# Stepwise substitutions in a minibinder against a DUF3467 protein

The target was a bacterial DUF3467 domain-containing protein.

Target sequence: MENNNQEGQLNIELDEKTAEGIYSNLAIINHSNTEFVLDFISIMPGVPKAKVKSRIVLTPQHAKRLLGALHENIKRFENQHGEIKETEQPNIPLNFGPTGQA

Starting minibinder sequence: GLPEWVKSLVEYLKEQRKKYGSGQVVFLDGIPLTKEEIEAILDATDELYITSLPDEEDLKNLADVDLEIIGNNSKIIRLRKQ

Every structure and binding outcome here is a prediction from a modeled interface, not a measurement.

## Leu13Phe+Gln24Ser+Ile69Met

Leu13Phe+Gln24Ser+Ile69Met was predicted to be harmless but no improvement, so the starting design was kept. In the binder's first helix, Phe13 rested on target Ile28 as leucine had, suggesting room for either hydrophobic side chain. Loop residue Gln24 had lain against target Ile28 and Asn30, hydrogen bonding to the latter; the shorter serine instead made a backbone hydrogen bond with target Ile29. Binder position 69 stayed off the interface.

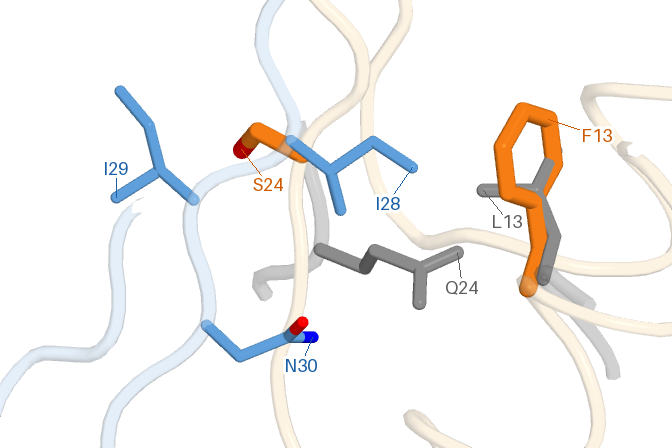
Gln24Ser and Leu13Phe near target Ile28, Ile29 and Asn30, with old side chains gray, new ones orange and target residues blue. Here and below, any dashes link polar atoms that lie close in one sampled model; the description keeps to bonds found in a majority of the models.

## Val26Asp+Leu53Tyr+Ser74Tyr

Val26Asp+Leu53Tyr+Ser74Tyr was predicted to bind about as tightly as the starting design and was set aside. In the binder's first strand, Asp26 formed a backbone hydrogen bond with target Ala27, which valine had only grazed, and Val25 gained packing against target Leu26. In the binder's loops, Tyr53 lost leucine's contact with target Ile92, Tyr74 merely brushed target Pro90, and Lys75 stopped packing against target Glu86. Gains and losses may have cancelled.

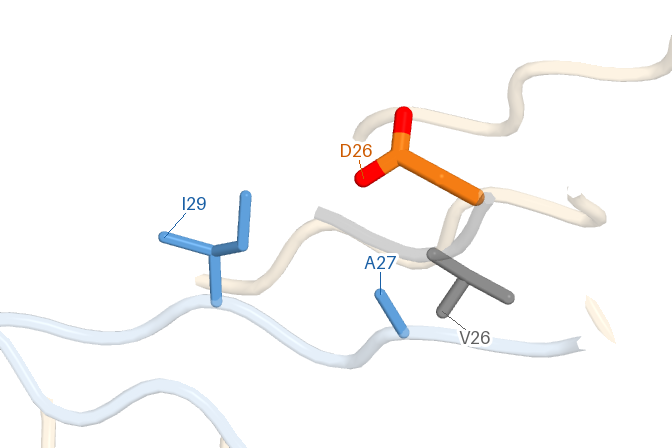
Val26Asp beside target Ala27 and Ile29, with the old binder laid onto the new pose.

## Glu4Lys+Val25Phe+Phe27Arg

The Glu4Lys+Val25Phe+Phe27Arg variant was predicted to bind more weakly than the starting design. Binder Glu4 had leaned on target Pro48, while binder Val25 and Phe27 had paired, backbone to backbone, with target Ile29 and Ala27. The variant could not be placed reliably, so its contacts are unknown. Added bulk and charge may have disturbed the strand pairing.

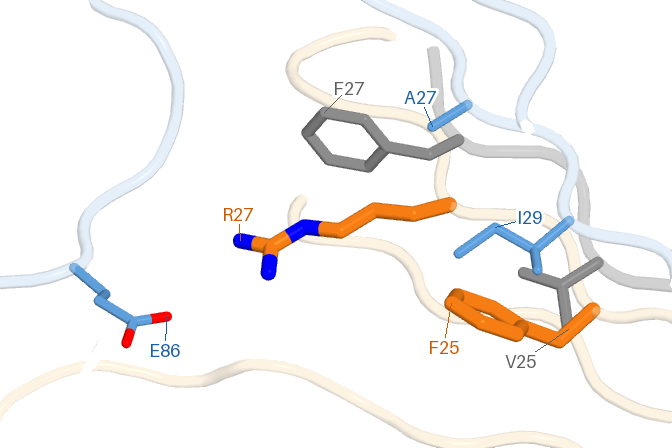
Phe27Arg and Val25Phe with target Ala27, Ile29 and Glu86.

## Leu9Arg+Leu53Tyr+Glu56Ala

Leu9Arg+Leu53Tyr+Glu56Ala was predicted to be harmful. Binder Leu9, in the first helix, had sat against target Leu26, and binder Leu53 against target Ile92, while binder Glu56 had no stable partner. No dependable pose emerged. Since Tyr53 had been tolerated earlier, a plausible cause was the charged arginine facing a hydrophobic surface.

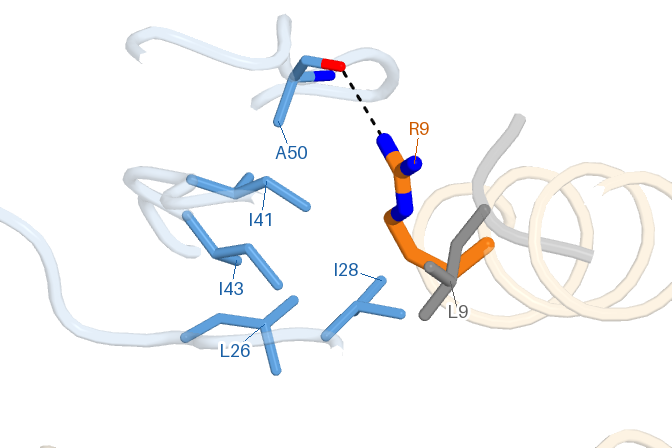
Leu9Arg among target Leu26, Ile28, Ile41, Ile43 and Ala50.

## Leu67Val+Ser74Leu

Leu67Val+Ser74Leu left predicted binding about the same, and the starting design remained the best design so far. Position 67, in the binder's third strand, did not engage the target with either side chain. Binder Leu74 gave up serine's faint contacts with target Glu86 and Ile92, and its neighbor Lys75 lost packing against target Glu86, apparently at little cost.

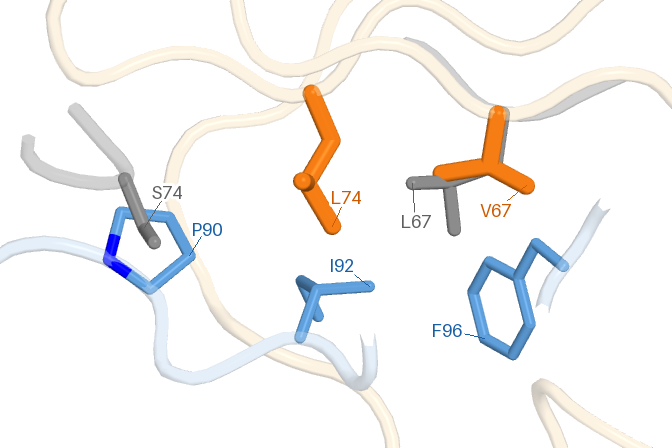
Ser74Leu and Leu67Val with target Pro90, Ile92 and Phe96, the old binder laid onto the new pose.

## Gln24Met+Leu53Tyr+Leu59Ser

With Gln24Met+Leu53Tyr+Leu59Ser, the binder was predicted to bind more weakly. Its placement was too uncertain to read contacts from. Methionine lacks the amide with which binder Gln24 had hydrogen bonded to target Asn30, but serine had been tolerated there, as had tyrosine at position 53. Binder Leu59 lay outside the interface in the third helix, where a small polar replacement might have loosened the fold.

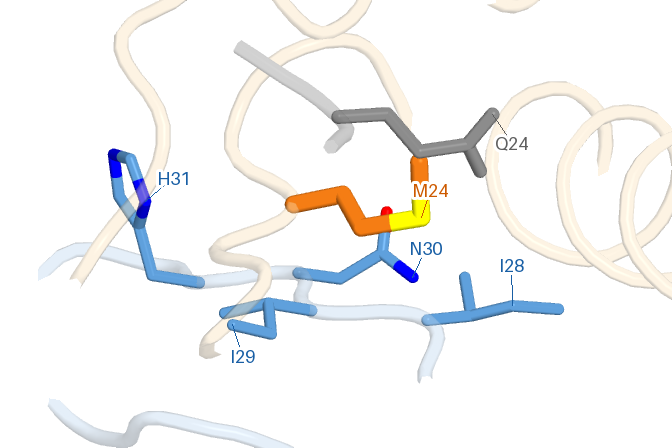
Gln24Met near target Ile28, Ile29, Asn30 and His31, with the variant laid onto the earlier design's pose.

## Ser22Pro+Ile31Trp+Ser74Leu

Ser22Pro+Ile31Trp+Ser74Leu was predicted to bind more tightly and became the best design so far. Binder loop residue Ile31 had contacted target Ile43; tryptophan's broad ring kept that contact and extended to target Met44 and Pro45. Binder Pro22 skimmed target His31, and Leu74 had no steady partner. Nearby, binder Asn72 took over from Lys75 in packing against target Glu86 and hydrogen bonded to target Gln89. Tryptophan's wider hydrophobic coverage is a reasonable explanation, though it was not tested alone.

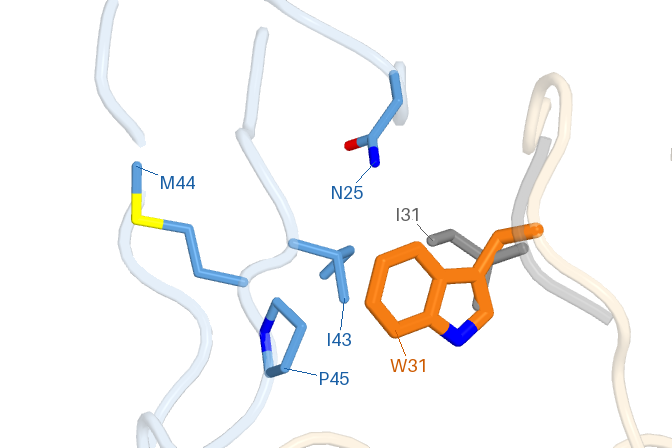
Ile31Trp with target Asn25, Ile43, Met44 and Pro45.

## Leu53Pro+Ile76Leu

Adding Leu53Pro+Ile76Leu was predicted to be helpful, and both substitutions were carried forward. Neither new residue held a target contact, and binder Leu53 had by then only grazed target Asn91. Binder Asn72 released target Glu86 and Gln89, while binder Asn73 packed and hydrogen bonded with target Glu83 and paired its backbone with target Glu86. The substitutions may have acted indirectly, by repositioning this binder loop.

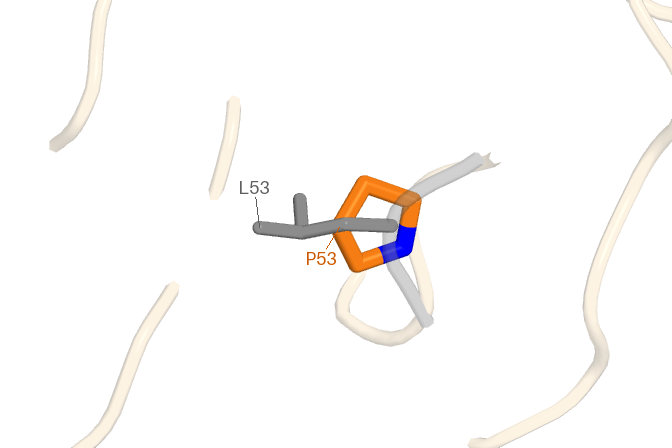
Leu53Pro, with no target residue close enough to be drawn.

## Gln16Thr+Gly23Leu

Gln16Thr+Gly23Leu was predicted to bind more weakly than the best design so far. Binder Gln16 had reached from the first helix to hydrogen bond with target Arg55, whereas the shorter threonine only brushed target Asn30. Binder Leu23 settled on target Ile28 and Asn30, and the pose moved. Binder Gln24 lost its packing with target Ile28 and its hydrogen bond to target Asn30. New contacts, including a hydrogen bond from binder Ser8 to the backbone of target Ala50, evidently did not compensate.

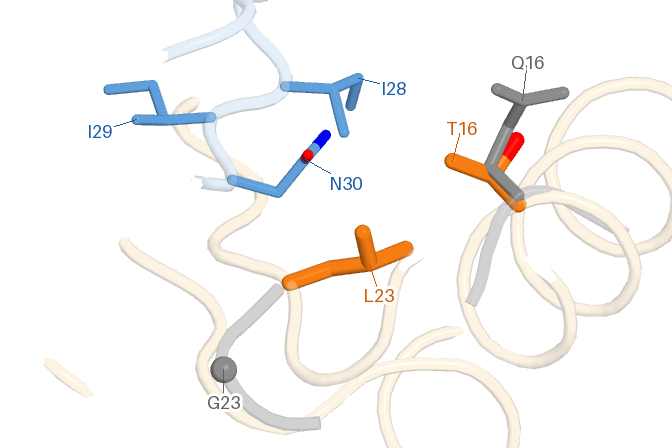
Gly23Leu and Gln16Thr near target Ile28, Ile29 and Asn30, the old binder laid onto the new pose.

## Leu13Phe+Val25Trp+Asn73Arg

Leu13Phe+Val25Trp+Asn73Arg was predicted to be very harmful. Binder Phe13 again kept contact with target Ile28. Bulky Trp25 lay on target Leu26 and Ile28 but lost valine's backbone bond to target Ile29, and in the shifted pose binder Gln24 came away from target Ile28 and Asn30. Binder Arg73 retained none of asparagine's bonds to target Glu83 and Glu86. Disruption of the strand, the loop or both probably explained the drop.

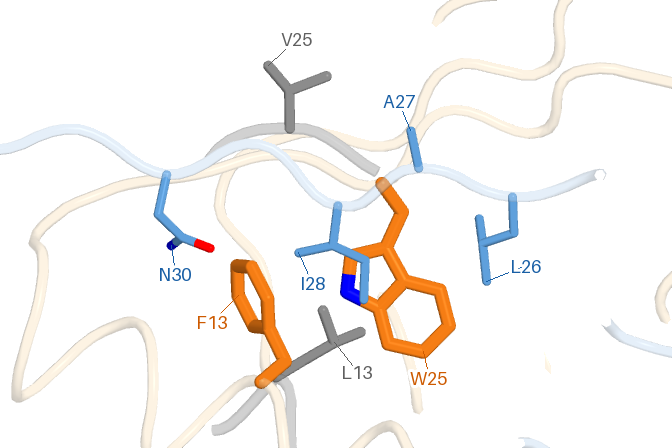
Val25Trp and Leu13Phe with target Leu26, Ala27, Ile28 and Asn30, the old binder laid onto the new pose.

## Glu4Arg+Leu9Phe+Arg17Asp

The first-helix variant Glu4Arg+Leu9Phe+Arg17Asp was predicted to bind far more weakly. Binder Arg4 lost glutamate's contact with target Pro48, and Asp17 lost arginine's light touch on target Asn30. Binder Phe9 reached further than leucine, meeting target Ile28 and Ile41 as well as Leu26. The contacts do not explain so large a loss; crowding by the ring or the charge reversals may have contributed.

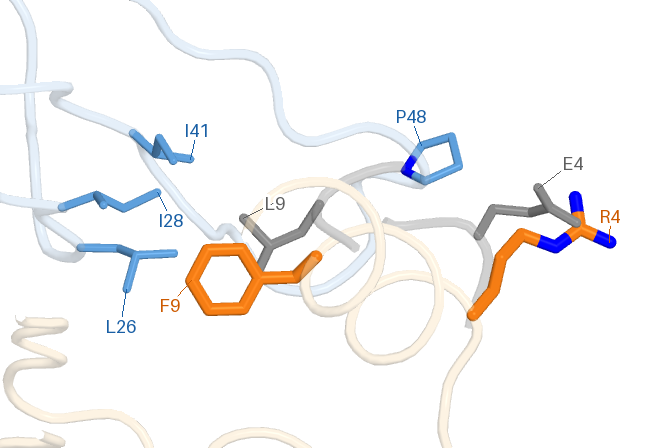
Leu9Phe and Glu4Arg with target Leu26, Ile28, Ile41 and Pro48.

## Gln16Met+Gln24Val+Val25Leu

For Gln16Met+Gln24Val+Val25Leu, the prediction was much weaker binding. Binder Met16 traded the hydrogen bond to target Arg55 for packing against target Asn30, and binder Tyr12 also lost its bond to that arginine. The backbone bonds to target Ile29 and Ala27 passed from binder positions 25 and 27 to 24 and 26, with Leu25 now facing target Leu26 and Ile28. The strand had thus slipped by a residue, presumably into a poorer alignment, despite new contacts from binder Tyr20 to target Ser32 and Glu35.

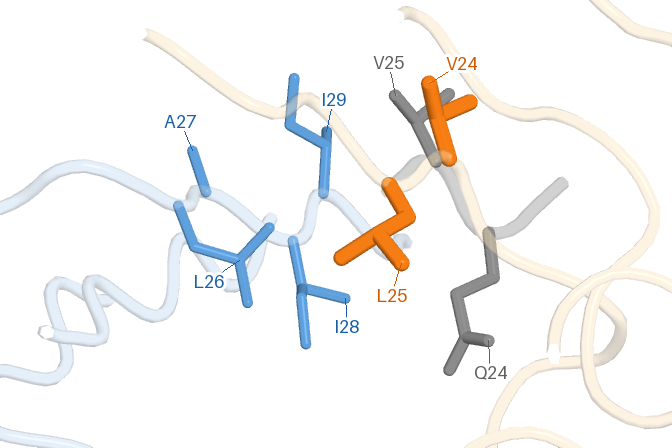
Gln24Val and Val25Leu along target Leu26, Ala27, Ile28 and Ile29, the old binder laid onto the new pose.

## Ile38Leu+Ala63Pro+Ile77Tyr

Ile38Leu+Ala63Pro+Ile77Tyr was predicted to bind more tightly, making it the best design so far. These positions, in the binder's second helix, a loop and the fourth strand, had no lasting target contact before or after. Binder Asp29 gained packing against target Asn25, while binder Trp5 lost it with target Lys49. Such small changes leave the gain unexplained, although proline may have stiffened its loop.

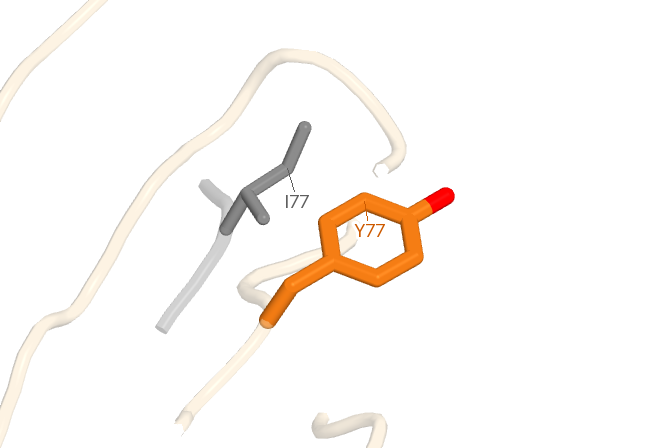
Ile77Tyr, with no target residue near enough to be drawn.

## Trp31Ile+Leu74Ser+Leu76Ile

Trp31Ile+Leu74Ser+Leu76Ile, which restored the starting residues at these positions, was predicted to be strongly harmful. Binder Leu74 had come to lie against target Lys85 and Glu86, which serine scarcely reached. Binder Ile31 contacted target Asn25 and Ile43, where tryptophan had by then covered only Ile43, so lost coverage there was not an evident cause. Binder Asn73 lost its hydrogen bond to target Glu83, and binder Val25 and Phe27 their packing with target Ile29 and Ala27. The result supported Trp31, Leu74 and Leu76 as a group, without singling one out.

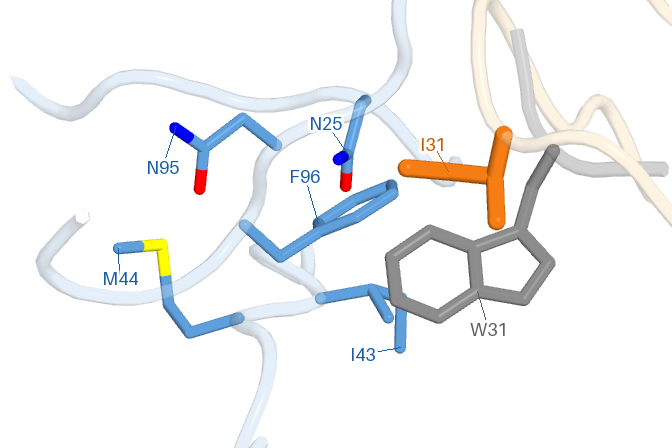
Trp31Ile with target Asn25, Ile43, Met44, Asn95 and Phe96.

## Gly23Ser+Asp29Asn+Ser52Pro

Gly23Ser+Asp29Asn+Ser52Pro was predicted to bind far more weakly. Binder Asn29 kept the backbone bond to target Asn25 but not aspartate's packing against it. Binder Ser23, like glycine, skimmed target Ile29 and His31, and position 52 remained off the interface. The pose shifted, however, and binder Asn73 lost its hold on target Glu83 and Glu86. That indirect loss may have mattered more than the local changes.

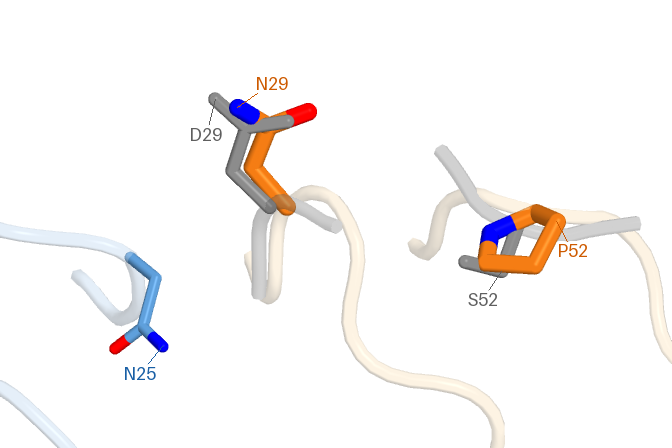
Asp29Asn and Ser52Pro with target Asn25, the old binder laid onto the new pose.

## Glu4Lys+Arg17His

Glu4Lys+Arg17His was predicted to be harmful. Old and new residues alike made only glancing contact, binder position 4 with target Pro48 and position 17 with target Asn30. Elsewhere, packing was lost between binder Phe27 and target Ala27, and between binder Asn73 and target Glu83. How the helix substitutions led to this is unclear.

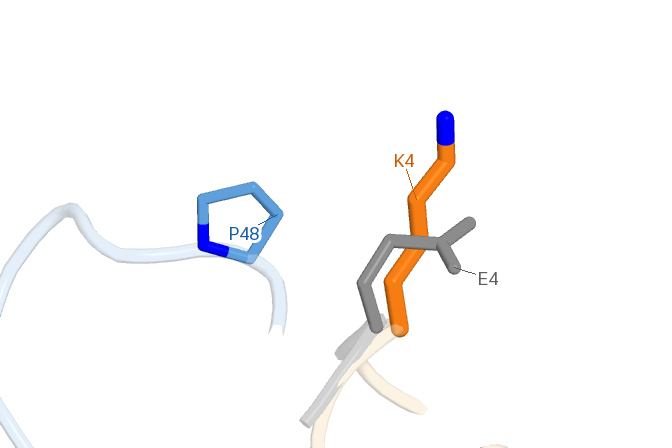
Glu4Lys beside target Pro48.

## Tyr20Leu+Asp29His+Asn73Trp

With Tyr20Leu+Asp29His+Asn73Trp, the binder was predicted to bind much more weakly. Each replaced residue had served the interface: Tyr20 spread over target Asn30, His31 and Val37, Asp29 paired with target Asn25, and Asn73 engaged target Glu83, Lys85 and Glu86. The variant had no trustworthy pose. Removing tyrosine's flat ring and putting larger rings at the compact polar positions could each have contributed.

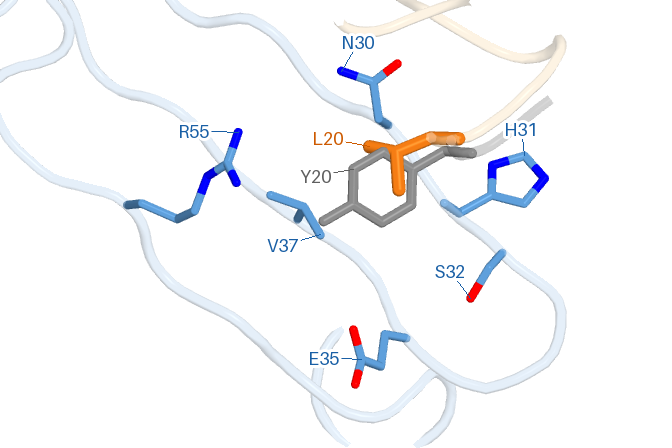
Tyr20Leu with target Asn30, His31, Ser32, Glu35, Val37 and Arg55.

## The final design

The best design overall carried Ser22Pro+Ile31Trp+Ile38Leu+Leu53Pro+Ala63Pro+Ser74Leu+Ile76Leu+Ile77Tyr and was predicted to bind far more tightly than the start, with a confidently modeled interface.

Final sequence: GLPEWVKSLVEYLKEQRKKYGPGQVVFLDGWPLTKEELEAILDATDELYITSPPDEEDLKNLPDVDLEIIGNNLKLYRLRKQ

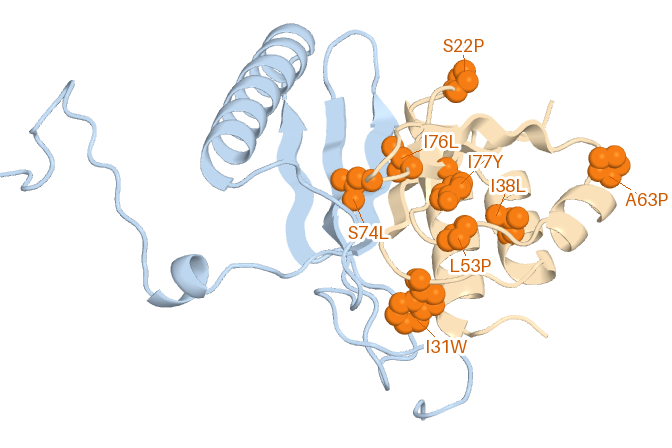
The final complex, with the target pale blue, the binder pale orange and side chains that differ from the start as orange spheres.

## What this target wants from a binder

The predictions favored a binder strand whose Val25, Phe27 and Asp29 paired by backbone with target Ile29, Ala27 and Asn25. Beside it, they favored hydrophobic side chains: binder Leu9 and Leu28 on target Leu26, binder Leu13 on target Ile28, and binder Trp5 and Trp31 on target Ile43. The more polar surface suited aromatic and hydrogen-bonding groups, with binder Tyr12 bonding to target Asp39 and Arg55, Gln16 to target Arg55, and Tyr20 and Gln24 covering target Asn30.

At the target's Glu83 to Glu86 loop, the favored binder offered a small amide at position 73 and leucine at 74. Changes away from the interface, including loop prolines, also featured in the predicted gains.

The predictions disfavored variants that enlarged binder position 25, placed arginine or phenylalanine at 9, put positive charge at 4, or replaced Gln16, Gly23, Asp29 or Asn73. Because these substitutions always came with others, each warning is an inference from combinations.